# Side-chain changes in a minibinder against RQC P-site tRNA stabilizing factor

The target is bacterial RQC P-site tRNA stabilizing factor: MRLDKFLKTSRVIKRRTLAKEVCDRGQVEVNGRIAKAGTVVKPGDVLLVRFGSKTLKVEILSVRENVPAKLAAEMYRLIEETT

The starting minibinder is: GAEIERRKAEMKAEMERAHAEVQAIKAEGGHSPKVLNIIKGIEMFHLFFMDNINDPNVNLELMAALLKLGLNVQKDLYKQLIAEQ

In silico complex, binder last:
């Protein structure tokens, strides 16, 4: 699944244009490598979304297409942020 | 329940107050590229937060994480402004 599609479907970043913008700014890493909006992601991948000196970190659990909104949070697990 | 909705309203109000402070700072103008980049990051955080807090299917764990991160990123702005005085 594309990274931008995952972010939208999981509702981590619901606006695909915003997901594309964060990727274009180099603010998203997949398994420690800077990723593009078109980067393919899979279960077990670790996403890191950077905002200044702080990060949001998630583990991908599922990449199913057409996940209902009320199940979107089951697609990932939040990882506690480190300083 | 009513407790969950109260918590959502409190988080929303806190983020709205924090965002208003950032917009007032932005409106002053004359900011360095480093300050402007921090402001853009905070503005993106605010969009993430508002998209989620207004969602009837909101993940409250994600909302709490975003609020904490957003408040911490705002501290980066204040630290940078002080450093440039």
């Amino acid at each position: 699944m594309r990274l931008d599609k995952f972010l939208k479907t999981s509702r981590v970043i619901k606006r695909r244009t915003l997901a594309k913008e964060v990727c274009d700014r180099g603010q998203v890493e997949v398994n420690g490598r800077i990723a593009k909006a078109g980067t393919v992601v899979k279960p077990g991948d670790v996403l890191l979304v950077r905002f200044g000196s702080k990060t949001l970190k998630v583990e991908i659990l599922s990449v199913r297409e057409n996940v209902p909104a009320k199940l979107a949070a089951e697609m990932y697990r939040l990882i506690e942020e480190t300083t | 329940g009513a407790e969950i909705e109260r918590r959502k309203a409190e988080m929303k109000a806190e983020m709205e107050r924090a965002h208003a402070e950032v917009q007032a700072i932005k409106a002053e103008g004359g900011h360095s590229p480093k300050v402007l980049n921090i402001i853009k990051g905070i503005e993106m955080f605010h969009l993430f937060f508002m998209d989620n807090i207004n969602d009837p299917n909101v993940n409250l764990e994600l909302m709490a994480a975003l609020l904490k991160l957003g408040l911490n990123v705002q501290k980066d702005l204040y630290k940078q402004l002080i450093a440039e005085q």

Every structure and every effect on binding described here is a computed prediction, not a measurement.

## 1. L69→V

The L69→V variant is predicted to leave the binder about as able to bind the target. In the binder's third helix, L69 rests against target K54, T55 and L56, whereas the shorter valine meets target F51. The exchange of contacts seems roughly even, and the starting design remains the parent sequence.

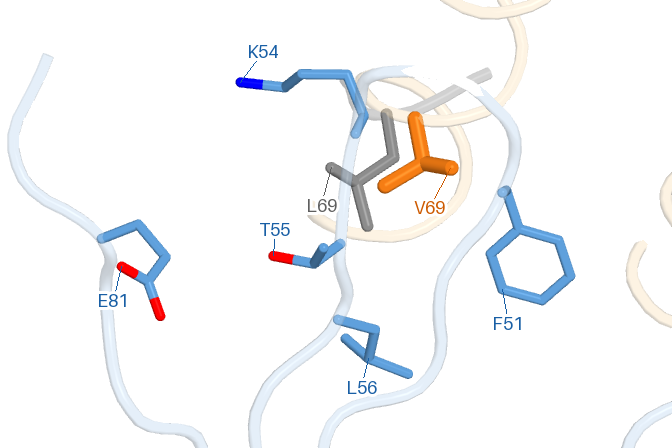
L69→V near target F51, K54, T55 and L56, with the old side chain gray, the new one orange and target residues blue. Only one of the repeated predictions is pictured each time, with dashes for its possible hydrogen bonds; the text follows the consensus of the predictions, so the two can differ.

## 2. N59→R

The N59→R variant shows much poorer predicted binding. Binder loop residue N59 touches target A73 and hydrogen-bonds to target Y76. With arginine there, the binder cannot be placed reliably, perhaps because a long, charged side chain does not fit where a small amide did. The parent sequence keeps N59.

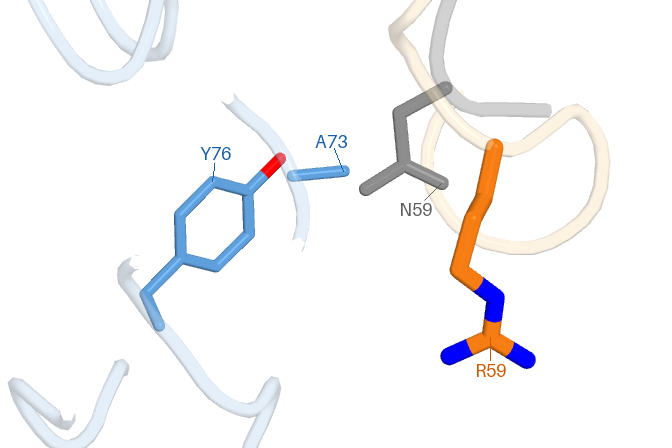
N59→R laid onto the parent's pose, beside target A73 and Y76.

## 3. L62→K + D76→S

Consider L62→K + D76→S, which is expected to worsen binding greatly. In the parent's third helix, L62 contacts target L56, and D76 hydrogen-bonds to the side chain and backbone of target S53. The variant has no dependable bound arrangement and is dropped. Either a charge on a hydrophobic contact or a shortened hydrogen-bond partner could be responsible.

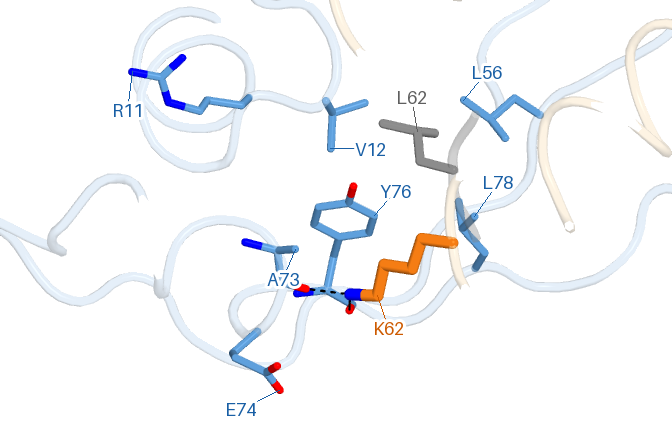
L62→K with target residues including V12, L56, Y76 and L78.

## 4. L47→K

The L47→K variant is modelled as about equally able to bind. L47, in the binder's second helix, only grazes target R15 and L18. Lysine lies against L18, presumably through its hydrocarbon stem, but the closer contact brings no clear benefit and is not kept.

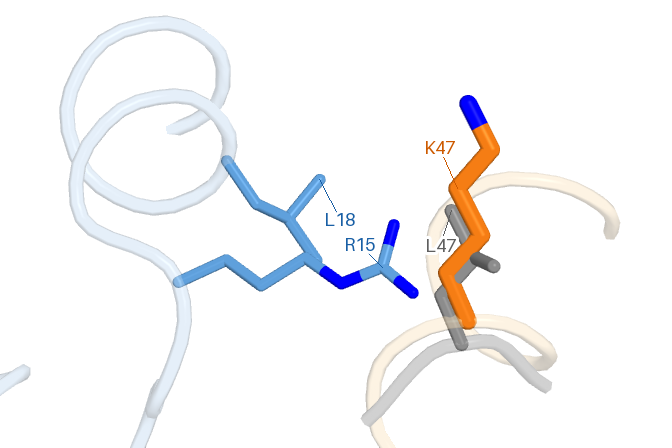
L47→K beside target R15 and L18.

## 5. D51→W

The D51→W variant shows poorer computed binding. Binder D51, in the second helix, lies against target R15, forms a salt bridge with it and makes a backbone hydrogen bond to target K14. Tryptophan removes the charge and adds bulk, which may explain why the binder's position becomes uncertain. D51 stays.

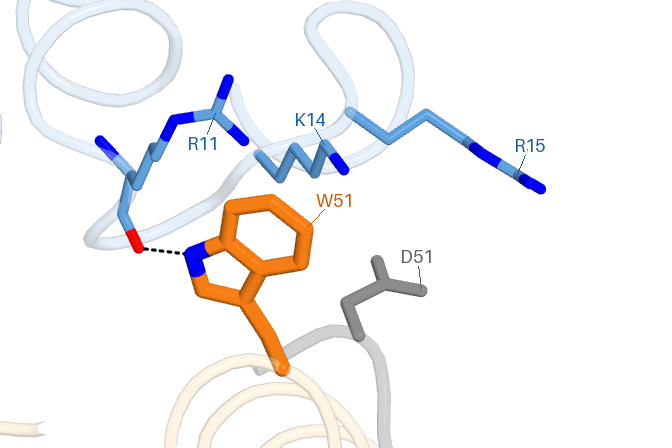
D51→W near target R11, K14 and R15.

## 6. L69→I

Consider L69→I, which is predicted to improve binding. Isoleucine gives up leucine's contacts with target K54 and T55, but keeps L56 and adds F51. Like valine it branches near the backbone, and its extra carbon may be what lets it span both hydrophobic residues where valine reaches only one. Elsewhere, binder F48 trades target V22 for V12. This variant becomes the parent sequence.

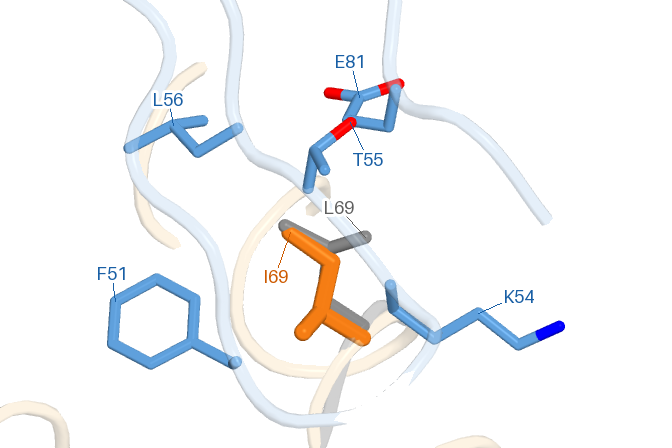
L69→I near target F51, K54, T55 and L56.

## 7. L47→R

The L47→R variant is expected to bind about as well as its parent. Leucine only brushes target L18, while arginine forms a salt bridge with target E21, and binder M44 gains a contact with target F51. Pairing charges costs them some contact with water, which may cancel the gain. The parent sequence is unchanged.

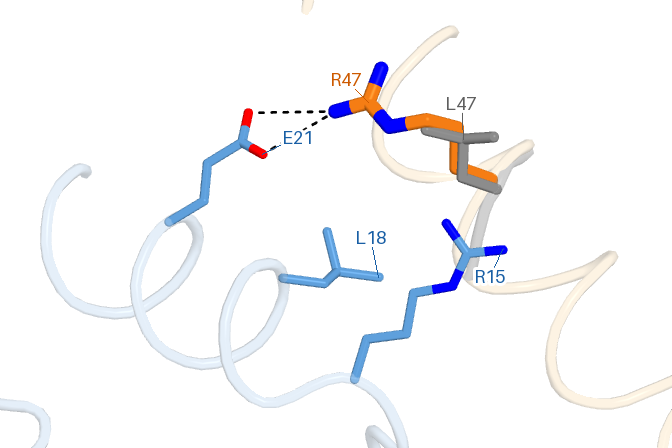
L47→R beside target R15, L18 and E21.

## 8. N37→Y

The N37→Y variant shows far poorer modelled binding and is discarded. In the current parent, second-helix N37 scarcely reaches target R25, yet with tyrosine no trustworthy complex emerges. So faint a contact does not explain so large a loss.

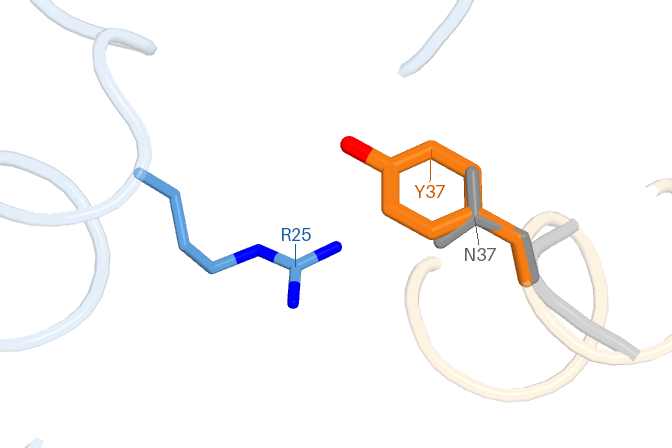
N37→Y laid onto the parent's pose, next to target R25.

## 9. K40→S + N59→I

Consider K40→S + N59→I, which sharply worsens predicted binding. Serine removes a second-helix positive charge close to target R25, a likely repulsion, but isoleucine cannot make N59's side-chain hydrogen bond to target Y76. The binder's placement is left unresolved, and neither mutation is kept. The earlier N59→R result casts suspicion on position 59, although this pair cannot separate the two effects.

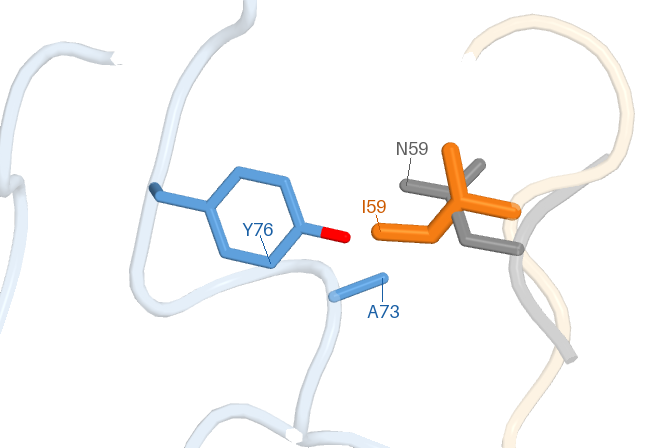
N59→I laid onto the parent's pose, beside target A73 and Y76.

## 10. D55→M + K68→Y

The D55→M + K68→Y variant is predicted to be much less able to bind. Binder loop residue D55 forms salt bridges with target R11 and K14, while third-helix K68 touches target T83. The variant finds no reliable seat and is set aside. Losing an acid between two basic residues is a plausible cause, though the tyrosine may contribute.

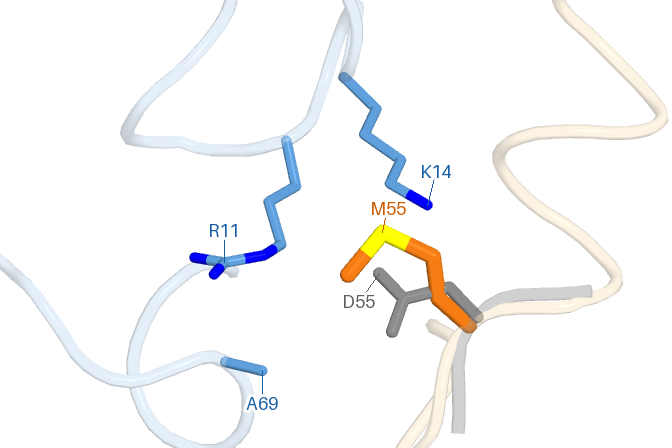
D55→M near target R11, K14 and A69.

## 11. M44→H + L47→Y

The M44→H + L47→Y variant shows much weaker computed binding. Second-helix M44 lies across target L18, E21, V22 and R25, while binder L47 hardly meets L18. Polar, rigid histidine may suit this partly hydrophobic surface poorly, or tyrosine may crowd it. The modelled complex is too uncertain to say, and the parent sequence stands.

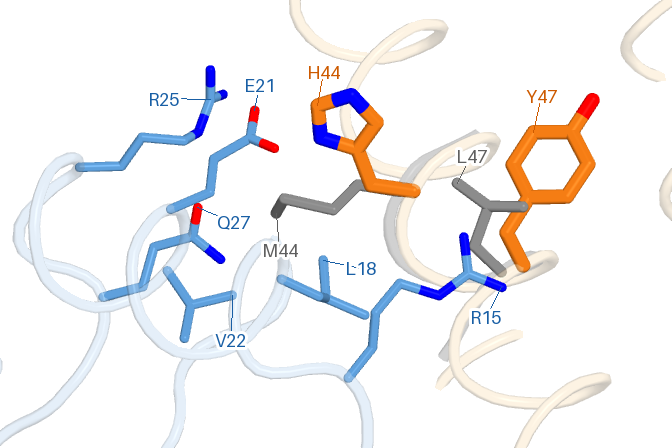
M44→H + L47→Y laid onto the parent's pose, near target L18, E21, V22 and R25.

## 12. N57→F

Consider N57→F, which is expected to weaken binding severely. Binder loop residue N57 sits against target A69, and with phenylalanine the binder has no well-defined position. A large aromatic ring may not fit where this loop approaches the target. N57 is retained.

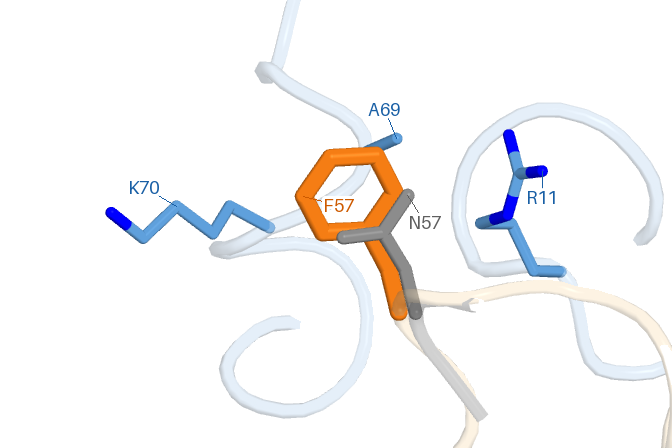
N57→F laid onto the parent's pose, near target R11, A69 and K70.

## 13. M44→L + F48→I

The M44→L + F48→I variant is predicted to be far better able to bind. In the second helix, L44 keeps methionine's contacts with target L18, E21 and V22 but leaves R25. I48 keeps phenylalanine's contacts with target I13 and F51 and exchanges V12 for L18. Binder N37 also gains a backbone hydrogen bond to target R25.

Compact, branched side chains may let the helix settle more snugly on this hydrophobic patch, though neither mutation is tested alone. Both enter the parent sequence.

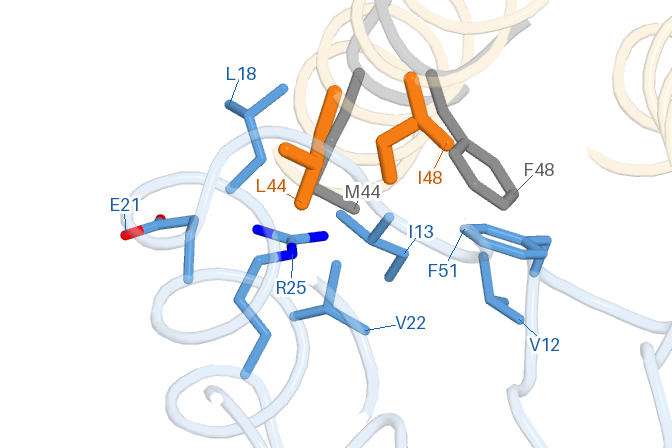
M44→L + F48→I among target V12, I13, L18, E21, V22, R25 and F51.

## 14. N37→Q + L44→Y

The N37→Q + L44→Y variant shows poorer predicted binding. Glutamine keeps the backbone hydrogen bond to target R25 but loses asparagine's other bond to it. Tyrosine reaches R25 and hydrogen-bonds to target E21, yet gives up leucine's contact with V22. The new polar bond apparently does not repay these losses, and the pair is dropped.

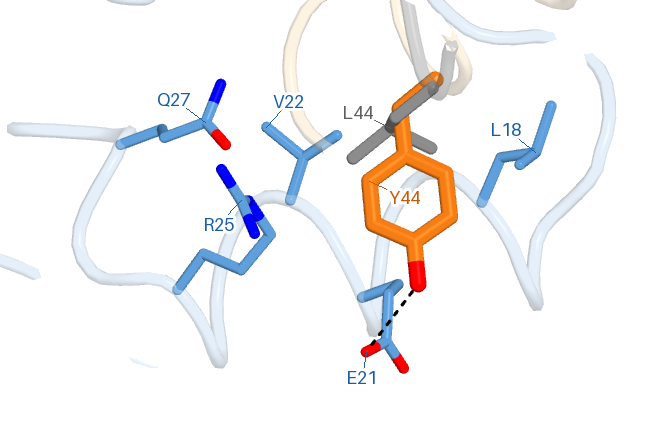
L44→Y near target L18, E21, V22 and R25.

## 15. I48→W + E61→I

Consider I48→W + E61→I, which greatly worsens modelled binding. Binder I48 nestles among target I13, L18 and F51, and third-helix E61 leans on target L78. The variant yields no credible bound structure. Tryptophan may be too large for the patch, but the change at 61 could also matter. Neither is carried forward.

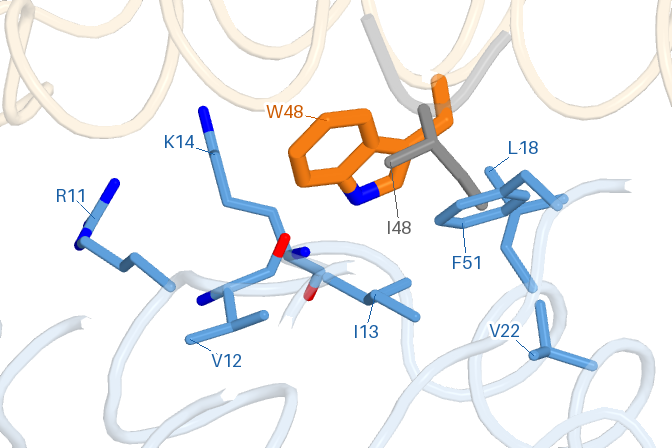
I48→W laid onto the parent's pose, with target residues including I13, L18 and F51.

## 16. L62→G

The L62→G variant is expected to be much less able to bind. Leucine contacts target L56 and L78, whereas glycine only skims L78. The loss spreads: binder N59 lets go of target A73 and Y76, and binder E61 loses L78. This suggests that L62 anchors the neighbouring loop and helix against the target, and it stays in the parent sequence.

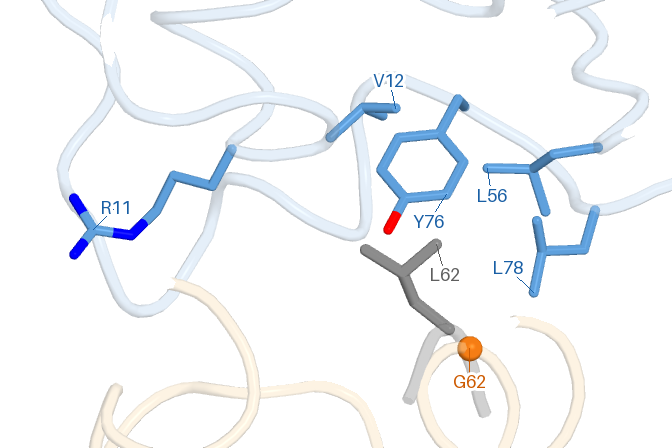
L62→G with target residues including L56, Y76 and L78.

## 17. L47→R + N57→D

The L47→R + N57→D variant shows essentially unchanged computed binding. Arginine swaps leucine's contact with target L18 for a salt bridge to E21. Aspartate, close to asparagine in size, still touches target A69. Binder N52 gains hydrogen bonds to the backbone of target R11 and K14, and binder L62 reaches target V12, but binder N37 loses its bonds to target R25. These shifts seem to balance, and the parent sequence stays.

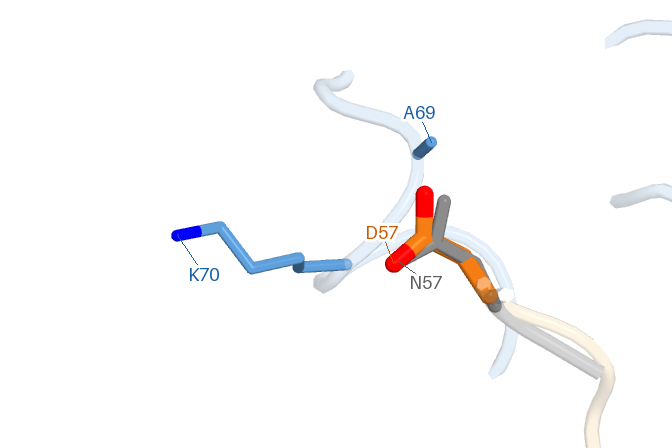
N57→D beside target A69 and K70.

## 18. F45→A + L47→R

Consider F45→A + L47→R, which improves predicted binding. Second-helix A45 still touches target F51, as phenylalanine did, and R47 keeps the contact with target L18 while adding a salt bridge to E21. Binder L44 and L66 now reach F51, and binder V73 meets target K54. In exchange, binder N37 loses its bonds to target R25, and L44 leaves E21.

Removing the ring may let both helices close around F51. L47→R is neutral in an earlier parent, which points toward the alanine or the combination, but F45→A is never tested alone. The pair joins the parent sequence.

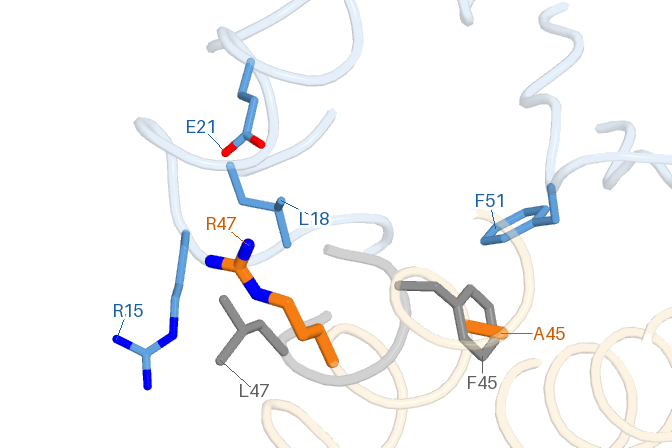
F45→A + L47→R near target R15, L18, E21 and F51.

## 19. N37→Q + K68→G

The N37→Q + K68→G variant is modelled as about equally able to bind. Either amide at binder position 37 merely brushes target G52. Binder K68 only just reaches target E81, and glycine makes no lasting contact. Both positions appear peripheral in this parent, and the mutations are not kept.

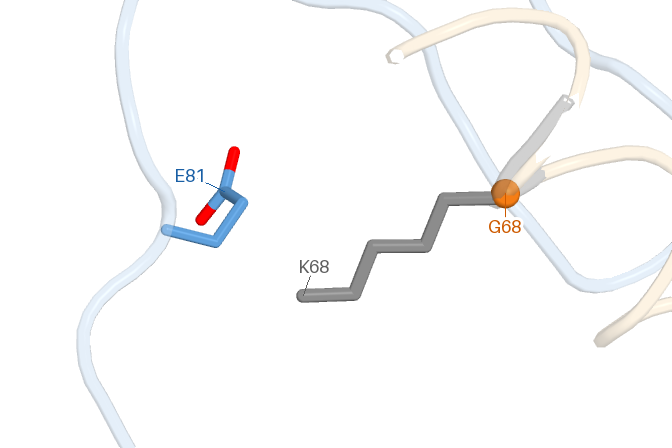
K68→G near target E81.

## The final design and what the target wants

Variant 18 is the best overall, carrying M44→L + F45→A + L47→R + F48→I + L69→I. Its interface is modelled with confidence, and it is predicted to bind far better than the starting design.

Its sequence is: GAEIERRKAEMKAEMERAHAEVQAIKAEGGHSPKVLNIIKGIELAHRIFMDNINDPNVNLELMAALLKIGLNVQKDLYKQLIAEQ

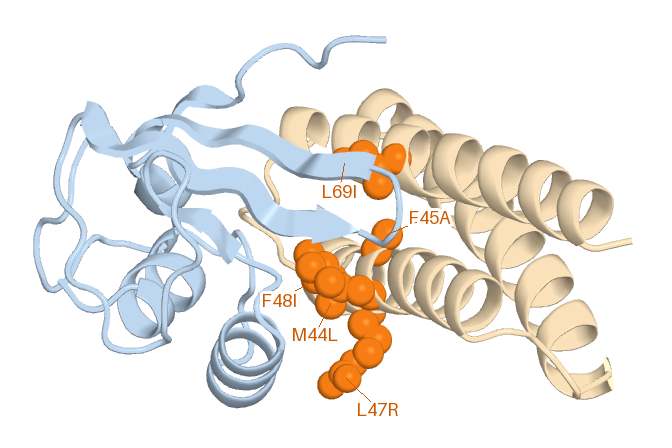
The final complex, with the target pale blue, the binder pale orange and side chains that differ from the start as orange spheres.

The predictions favor compact hydrophobic side chains over the target surface formed by I13, L18, V22, F51 and L56. Binder L44, A45, I48, L66 and I69 all converge on target F51, while binder L62 holds on to target L56. Shape appears to matter more than bulk here.

Around that core, the favored design places acids at binder 51 and 55, facing target R15, R11 and K14. It keeps small polar residues in the loop, with asparagine or aspartate at 57 and asparagine at 59 to bond with target Y76. Binder D76 pairs with target S53 and K54. Binder position 47 is tolerant, and arginine there reaches target E21 with little predicted gain by itself.

The predictions argue against large side chains at binder 51, 57 and 59, tyrosine at 37 and glycine at 62. With less certainty, since the evidence comes from paired mutations, they also disfavor aromatic rings at 44 and 48, a charge at 62 and loss of the acid at 55.